Fitting an antibody to a UPF0033 domain

Oily side chains gain from being hidden from water, while charged ones pay for burial unless they find a partner. This site on a UPF0033 domain-containing protein from Acetobacteraceae has both kinds close together, with proline, leucine and valine among acidic and basic residues. The binder that must accommodate them is an antibody Fv. All structures and outcomes here come from computation, not from measurement.

The target sequence: MRRRRRAVHHAAMSETTLDVQGLTCPLPVLKANKALRSLPPGAKLVVLATDPASVKDFQAYSRETGHALVGFSESAGLYRFTLRKREEAKDAVAEPPG

The starting design: VH: EVQLVQSGAEVKKPGESLKISCKGSGYNIIYHVIGWVRQMPGKGLEWMGIIFQVYSLLRYSPSFQGQVTISADKSITTAYLQWSSLKASDTAMYYCARYNVTDEMIGYDLWGQGTLVTVSS VL: DIVMTQTPLSSPVTLGQPASISCRSSQSVELEPNIYLLSWLQQRPGQPPRLLIYEASNRASGVPDRFSGSGAGTDFTLKISRVEAEDVGVYYCMQSLQHPHTFGGGTKVEIK

Co-folded model of the target and the binder:
């Protein structure tokens, strides 16, 4: 019997880190969106990326979804984004079908 | 059934503009990544770029940056590929394709029928 | 850019016999341990491309089990265990890990 996921997350205000180094559009944003869906409002997600285009992608993502982009740093080609899960909004961006 | 339906074949002269379309049948394509692929007569496939309208993500291959415009219209669920001034070298078949990114799979799993663009004097 | 190199360029095959197509990437296409963003497409004469294999080894919906994909690292193979007349066409590998997404040059499978 193969066990595959344990993605159960209990932390309310802790930081979760998502490593998307080496990945390009749309993967960093899609993985970040999936991670944010499992977080409570106000929780933070730290995203580690190397695609330079991720800077404008996460800015656009933040605008479209309402998740706040509250931190950004870059060092030696490593980009670090901190996103805060928005407070609930039922009319926000619809999730992709299936 | 889910399909990507592209606009019909075009015959154009150099210098003319053109906008071709790709529309989802059975689903709203703005919720998926749509890519454009060129195939010149008798040649292989070339990736032109992708659009993911729901998150306002847009990327071009360096070979096509500045040569074409990729866009989408949310209200009629249509993606577009557009030239402001066609060249004879733009003669090719153009495909749109869905880049499916889910937990179950990642790949270009749905392709339009293609739009043949012929540019000649 | 990740260069995708396919061999052979042409593969004439007797009906019912196997065909094997090689694809080498100039650098890793690994997304996660043992998951490769390497796809195989089939393009029959006069038709659009069709996804056969995704993530190196998974058959897409509706693809017959005579098609199989394998490989790791930078070396990948598509096999057709028993070529049928409907398998005539051009086969492409492609990577979608990095931009630009890139295709191999194609391998023409034809019946001899």
């Amino acid at each position: 019997m193969r066990r595959r996921r344990r993605a159960v997350h209990h932390a309310a205000m802790s930081e979760t880190t998502l490593d998307v180094q080496g990945l390009t559009c749309p993967l960093p944003v899609l993985k970040a969106n999936k991670a944010l869906r499992s977080l409570p409002p106000g929780a933070k997600l730290v995203v580690l990326a190397t695609d330079p285009a991720s800077v404008k992608d996460f800015q656009a993502y933040s605008r479209e979804t309402g998740h706040a982009l509250v931190g950004f740093s870059e060092s030696a080609g490593l980009y670090r984004f901190t996103l805060r899960k928005r407070e609930e909004a039922k009319d926000a961006v619809a999730e992709p079908p299936g | 059934e889910v399909q990507l339906v592209q606009s019909g074949a075009e015959v154009k002269k150099p210098g003319e503009s053109l906008k071709i379309s790709c529309k989802g049948s059975g689903y709203n394509i703005i919720y998926h990544v749509i890519g454009w692929v060129r195939q010149m007569p008798g040649k292989g496939l070339e990736w032109m770029g992708i659009i993911f309208q729901v998150y306002s993500l847009l990327r071009y291959s360096p070979s096509f940056q500045g040569q074409v415009t990729i866009s989408a219209d949310k209200s009629i669920t249509t993606a577009y590929l557009q030239w402001s001034s066609l060249k004879a070298s733009d003669t090719a078949m153009y495909y749109c394709a869905r880049y499916n990114v889910t937990d179950e799979m990642i790949g270009y799993d749905l392709w339009g029928q293609g739009t043949l663009v012929t540019v000649s004097s | 850019d990740i260069v995708m190199t396919q061999t052979p360029l042409s593969s004439p095959v007797t009906l019912g016999q196997p065909a094997s197509i090689s694809c080498r990437s100039s650098q890793s296409v690994e997304l996660e341990p043992n998951i490769y963003l390497l796809s195989w497409l089939q393009q029959r004469p006069g038709q659009p491309p069709r996804l056969l294999i995704y993530e190196a080894s998974n058959r897409a919906s509706g693809v017959p089990d005579r098609f199989s994909g394998s490989g790791a690292g930078t070396d990948f193979t598509l096999k057709i265990s028993r070529v049928e007349a409907e398998d005539v066409g051009v086969y492409y590998c492609m990577q979608s890990l990095q931009h630009p997404h890139t295709f191999g040059g194609g391998t023409k499978v034809e019946i001899k």

Binder residues carry H: for the heavy chain or L: for the light chain, and target residues have no prefix. Numbering is sequential along each chain. Every variant is made from and compared with the current lead, initially the starting design.

1. What happens when H:p.Glu104Asp is paired with L:p.Gln98Leu? The modelled interface deteriorates. H:Glu104 in CDR-H3 has no steady target contact, and L:Gln98 in CDR-L3 only grazes Gly22 and Thr24. The variant cannot be placed reliably on the target, and those sparse contacts do not explain why.

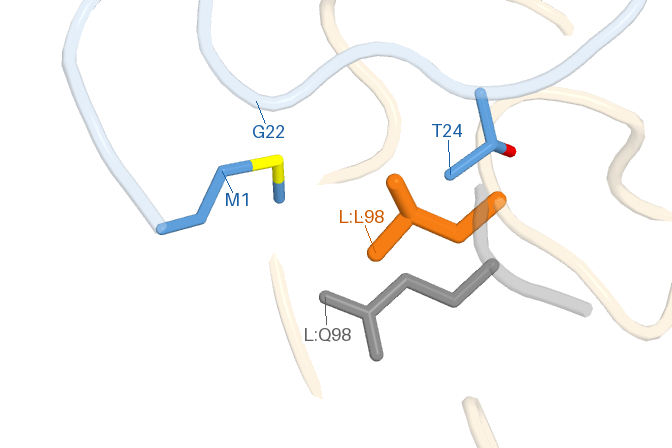
L:p.Gln98Leu is shown with the old side chain in gray, the new one in orange, and target residues Met1, Gly22 and Thr24 in blue. Each close-up shows one of several predicted models, with close polar atoms joined by dashes; the text counts only contacts that most of the models share.

2. How do H:p.His32Asn and H:p.Tyr55Met fare? They are predicted to be severely damaging. In the current lead, H:His32 in CDR-H1 rests against Pro97, while H:Tyr55 in CDR-H2 lies against Val29, Tyr61 and Thr65 and hydrogen-bonds to Asn33. No dependable binding position emerges for the variant. Methionine lacks tyrosine's ring and hydroxyl, but either mutation could be responsible.

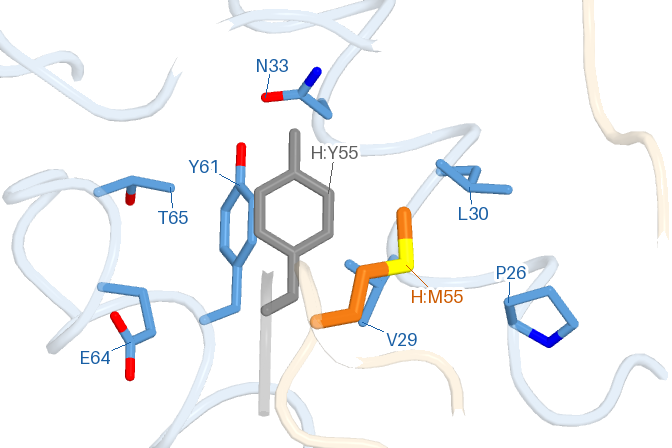
H:p.Tyr55Met is overlaid on the earlier pose, with target residues including Val29, Asn33, Tyr61 and Thr65.

3. What about H:p.Arg59Tyr with H:p.Asp103Asn? The modelled interface deteriorates sharply. H:Arg59 in CDR-H2 forms a salt bridge with Asp57, touches Cys25 and Ala53, and hydrogen-bonds to the Ala53 backbone. H:Asp103 in CDR-H3 pairs with Lys34. Both replacements are neutral, so lost charge pairing may explain why the variant has no convincing pose.

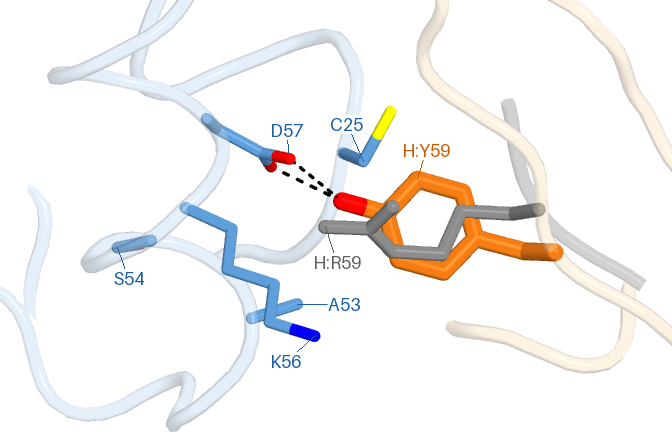
H:p.Arg59Tyr appears with target residues including Cys25, Ala53 and Asp57.

4. What follows from H:p.Leu57Arg and H:p.Asp103Gln? This pair is predicted to be highly damaging. H:Leu57 in CDR-H2 nestles against Cys25, Val29 and Asp57, a partly nonpolar spot that may not suit a long, charged arginine. Glutamine meanwhile removes the charge facing Lys34. The variant's placement is uncertain, and the effects cannot be separated.

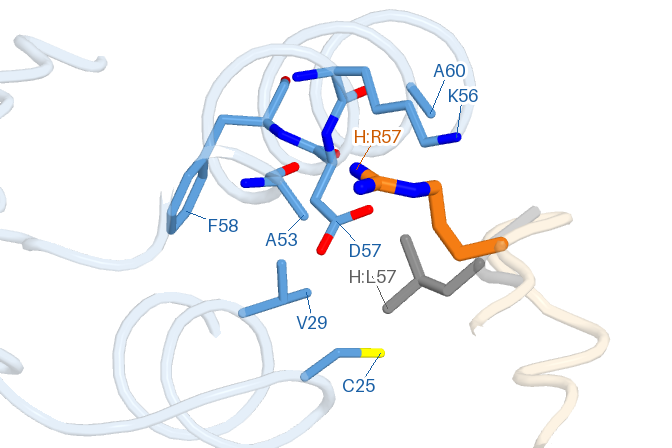
H:p.Leu57Arg is superimposed on the earlier pose, near target residues Cys25, Val29 and Asp57.

5. What does H:p.Asp103Phe do alone? The modelled interface deteriorates. Phenylalanine cannot reproduce aspartate's salt bridge with Lys34, and no trustworthy pose is found. The isolated change suggests that an acid suits this position opposite the lysine.

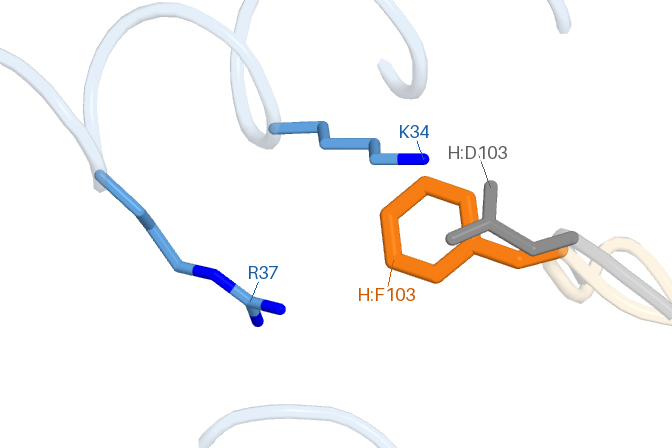
H:p.Asp103Phe is laid onto the earlier pose beside target residues Lys34 and Arg37.

6. How does the design respond to H:p.Leu57Tyr plus H:p.Arg59Lys? The combination is predicted to be very damaging. Tyrosine adds bulk where leucine meets Cys25 and Val29. Lysine keeps the charge facing Asp57 but lacks arginine's broad hydrogen-bonding group. Either could matter, and the variant's structure is too uncertain to tell.

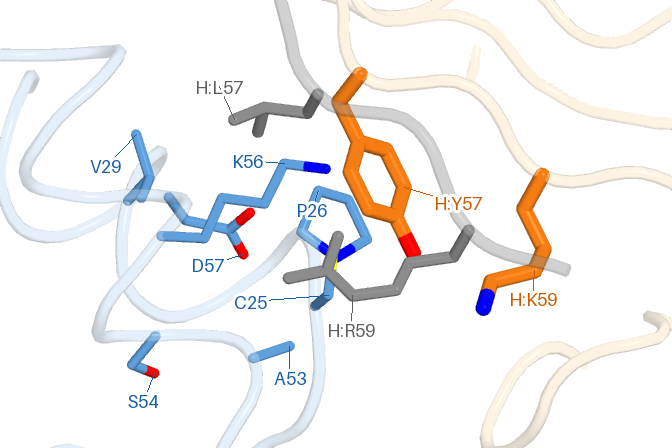
H:p.Leu57Tyr and H:p.Arg59Lys are drawn with target residues including Cys25, Val29, Ala53 and Asp57.

7. And H:p.Leu57Asn by itself? It is predicted to be damaging. Asparagine trades leucine's packing for a hydrogen bond to Asp57, and the binder shifts. H:Tyr55 reaches Ala60 and H:Asp103 pairs with Arg37, but H:Tyr55 loses its bond to Asn33, H:Val33 leaves Pro26 and H:Tyr31 leaves Pro96. The new polar contacts apparently do not repay the lost nonpolar fit.

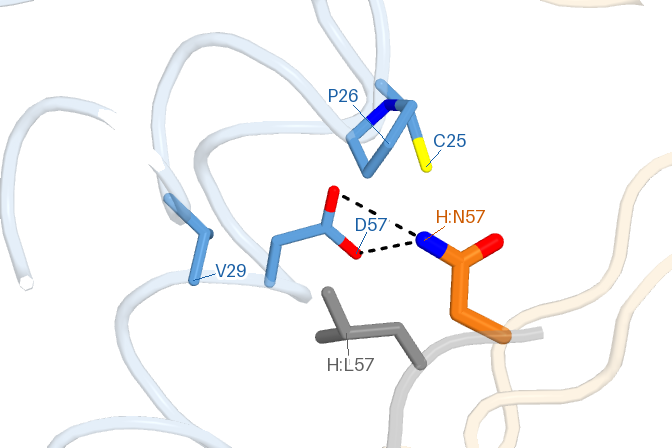
H:p.Leu57Asn is shown among target residues Cys25, Pro26, Val29 and Asp57.

8. What comes of H:p.Val54Leu with L:p.His99Thr? The modelled interface improves greatly, and this variant becomes the current lead. In CDR-H2, H:Val54 only brushes Glu64, whereas leucine reaches Ala94. In CDR-L3, L:His99 lies against Thr24 and Cys25 and bonds to the Cys25 backbone; threonine instead makes a backbone hydrogen bond to Thr24. H:Tyr55 gains packing with Asn33 and L:Gln98 with Thr24, while H:Leu57 loses it with Cys25 and H:Arg59 with Ala53. The smaller threonine may let its loop settle better, though neither mutation can claim the credit alone.

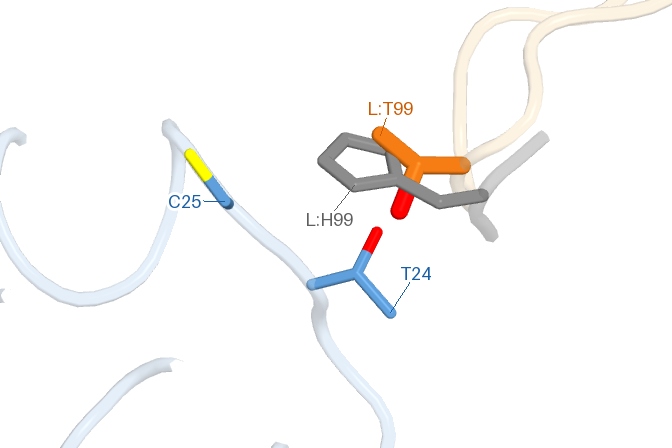
L:p.His99Thr appears beside target residues Thr24 and Cys25.

9. Where do L:p.Pro33Ala and L:p.Thr99Trp take the design? They are predicted to be severely damaging. L:Pro33 in CDR-L1 only skims Arg5, while L:Thr99 makes the backbone bond to Thr24. The variant has no reliable pose. Tryptophan may crowd that contact, or losing proline may loosen CDR-L1.

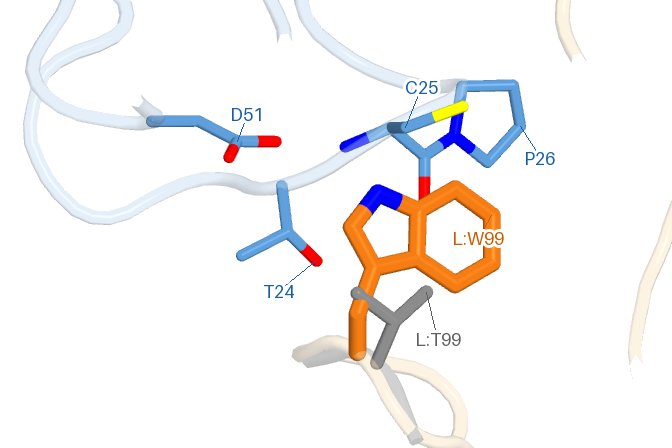
L:p.Thr99Trp is overlaid on the earlier pose with target residues Thr24, Cys25, Pro26 and Asp51.

10. What is the effect of H:p.Met105Thr? The modelled interface deteriorates. Neither side chain at this CDR-H3 position contacts the target consistently, so the contacts offer no explanation. An effect on loop shape is possible.

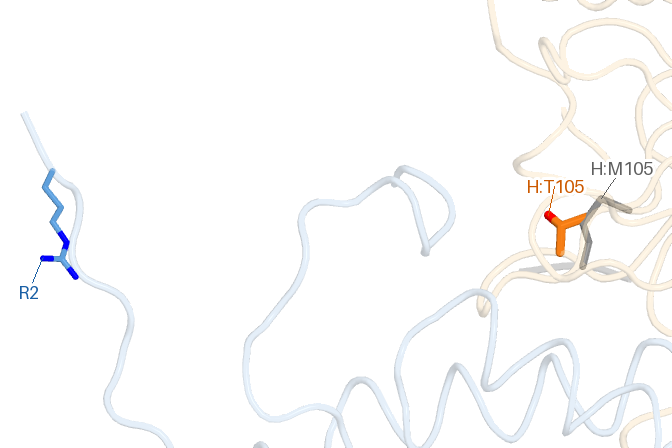
H:p.Met105Thr is drawn with target residue Arg2.

11. How does H:p.Tyr55Val turn out? It is predicted to be highly damaging. In the current lead, tyrosine spans Leu30, Asn33, Tyr61 and Thr65 and hydrogen-bonds to Asn33. Valine retains only Tyr61, probably because it is too short and has no hydroxyl. H:Leu54 picks up Val93, but L:Gln98 loses a hydrogen bond to the Gly22 backbone.

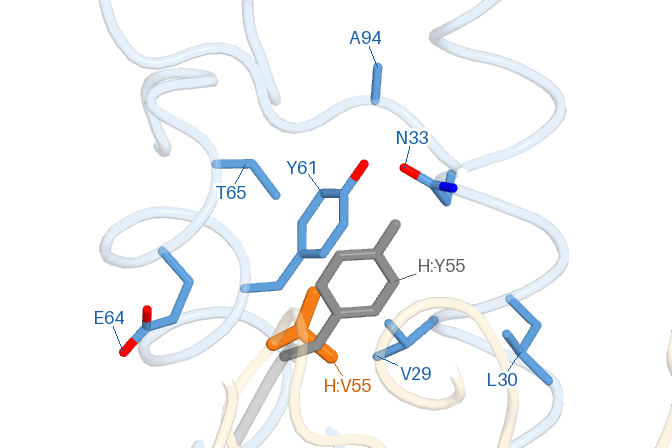
H:p.Tyr55Val is shown with target residues including Leu30, Asn33, Tyr61 and Thr65.

12. What about H:p.Phe52Leu? It is predicted to be advantageous and joins the current lead. Phenylalanine at this CDR-H2 position presses against Leu30, which leucine hardly reaches, while L:Thr99 gains packing against Thr24. The lighter local contact does not explain the gain, though a smaller side chain may let the binder seat better elsewhere.

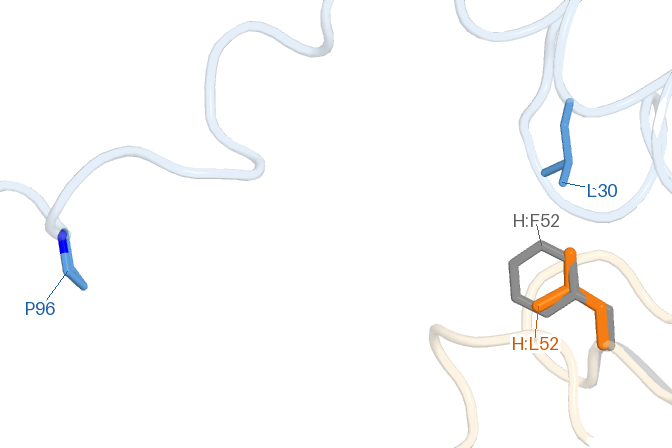
H:p.Phe52Leu appears with target residues Leu30 and Pro96.

13. What happens with H:p.Tyr99Leu and H:p.Ile106Glu, both in CDR-H3? The modelled interface deteriorates. Leucine keeps tyrosine's contact with Pro26. Glutamate, like isoleucine, grazes Arg2, and it also brushes Leu27. H:Tyr55 gains Val29, but packing is lost between H:Val101 and Leu27 and between L:Thr99 and Thr24. These indirect losses may be the cost, and either mutation could cause them.

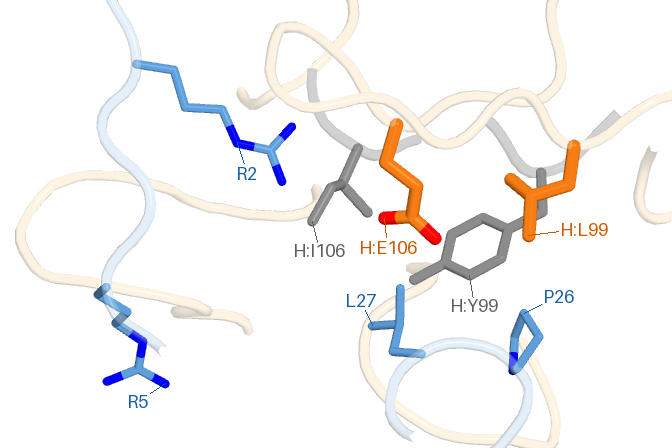
H:p.Ile106Glu and H:p.Tyr99Leu are shown with target residues Arg2, Arg5, Pro26 and Leu27.

14. What does H:p.Arg59Phe bring? The modelled interface deteriorates steeply. Arginine in the current lead lies against Cys25 and forms salt bridges with Asp51 and Asp57, whereas phenylalanine merely skims Cys25. H:Tyr55 moves from Leu30 to Val29, and L:Leu97 gains a backbone bond to Thr24. Depriving the aspartates of their positive partner is the likely penalty.

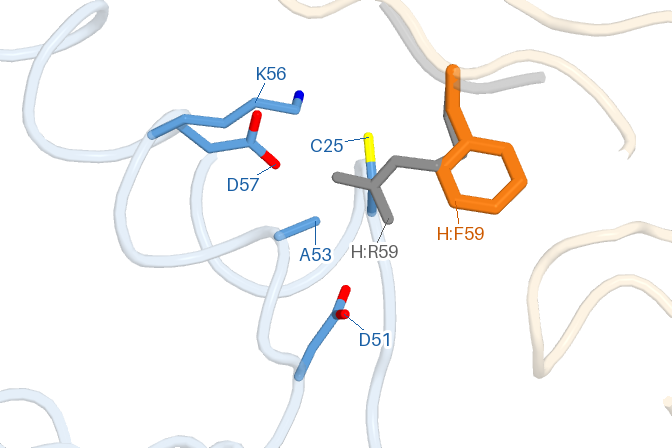
H:p.Arg59Phe is drawn with target residues including Cys25, Asp51 and Asp57.

15. How does H:p.Tyr99Phe fare? It is predicted to be tolerated, performing about as well as the current lead, and is not carried forward. Either ring rests on Pro26, suggesting that the hydroxyl adds little.

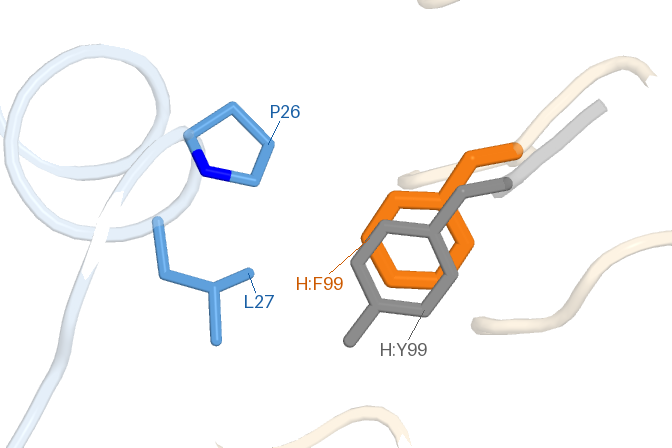
H:p.Tyr99Phe appears beside target residues Pro26 and Leu27.

16. What results from H:p.Val33Tyr with H:p.Leu54Glu? The pair is predicted to be severely damaging. H:Val33 in CDR-H1 sits against Pro26, but tyrosine finds no lasting contact. Glutamate, like leucine, only grazes Glu64. The binder shifts, separating H:Ile50 from Cys25 and costing H:Tyr55 its Leu30 contact and Asn33 hydrogen bond. Crowding near Pro26 and repulsion from Glu64 are both plausible causes.

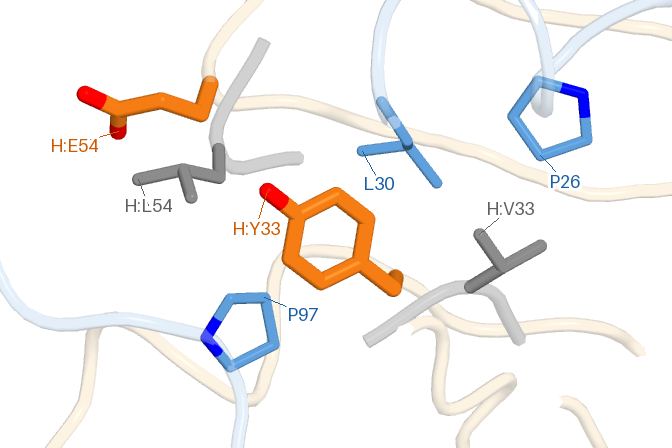
H:p.Val33Tyr and H:p.Leu54Glu are shown with target residues Pro26, Leu30 and Pro97.

17. What follows from L:p.Leu37Ile? The modelled interface holds roughly steady, and the current lead is retained. This CDR-L1 position gives up a faint contact with Leu27, which appears dispensable. Elsewhere, H:Tyr31 gains packing with Pro97 while L:Gln98 loses it with Thr24.

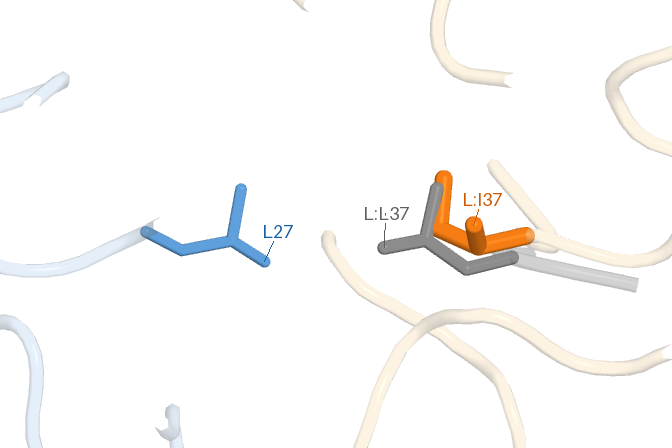
L:p.Leu37Ile is drawn with target residue Leu27.

18. What does H:p.Ile106Leu do? The modelled interface deteriorates sharply. The residue itself only swaps a glancing contact with Arg2 for one with Leu27. However, H:Tyr99 loses Pro26, H:Val101 loses Leu27, and H:Tyr55 slips from Leu30 to Val29. Isoleucine's shape may help position its CDR-H3 neighbors.

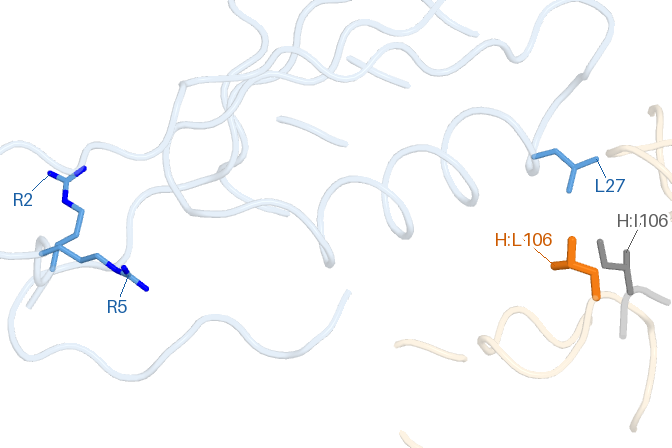
H:p.Ile106Leu appears with target residues Arg2, Arg5 and Leu27.

The best design overall is variant 12, which carries H:p.Phe52Leu, H:p.Val54Leu and L:p.His99Thr. Its interface is confidently modelled and predicted to be far better than the starting one.

Its sequence: VH: EVQLVQSGAEVKKPGESLKISCKGSGYNIIYHVIGWVRQMPGKGLEWMGIILQLYSLLRYSPSFQGQVTISADKSITTAYLQWSSLKASDTAMYYCARYNVTDEMIGYDLWGQGTLVTVSS VL: DIVMTQTPLSSPVTLGQPASISCRSSQSVELEPNIYLLSWLQQRPGQPPRLLIYEASNRASGVPDRFSGSGAGTDFTLKISRVEAEDVGVYYCMQSLQTPHTFGGGTKVEIK

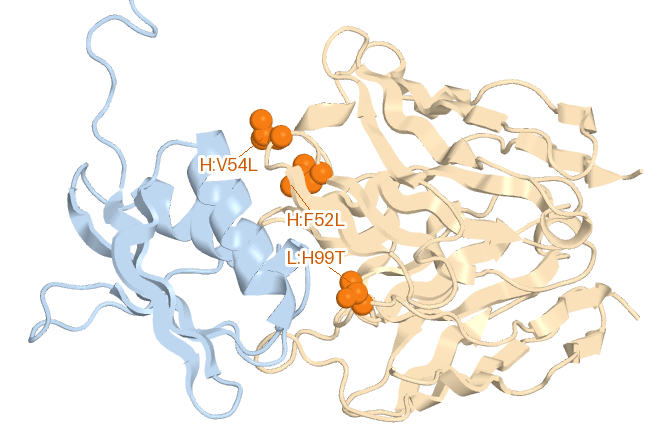
The whole final complex is shown with the target in pale blue, the binder in pale orange, and side chains that differ from the start as orange spheres.

The predictions favor a binder that covers the stretch from Cys25 to Leu30 with well-fitted nonpolar groups, here from H:Val33, H:Ile50, H:Leu57, H:Val101 and H:Tyr99, where phenylalanine also serves. H:Tyr55 supplies a large ring with a polar tip for the surface around Asn33 and Tyr61. Leucine is preferred to phenylalanine at H:52. The small, polar L:Thr99 against Thr24 is favored in combination with H:Leu54.

Around that core, the models favor complementary charges, especially H:Arg59 facing Asp51 and Asp57, and H:Asp103 facing Lys34. Salt bridges from H:Lys74 to Glu64, L:Glu32 to Lys31 and L:Glu55 to Arg2 also appear, though no variant tests them.

The predictions argue against neutralizing H:Arg59 or H:Asp103, shrinking H:Tyr55, or making H:Leu57 polar. Bulky rings at H:33 and L:99 are suspect too, on the evidence of paired mutations only. They also favor keeping H:Met105 and H:Ile106, where substitutions harm the modelled interface despite little direct contact with the target.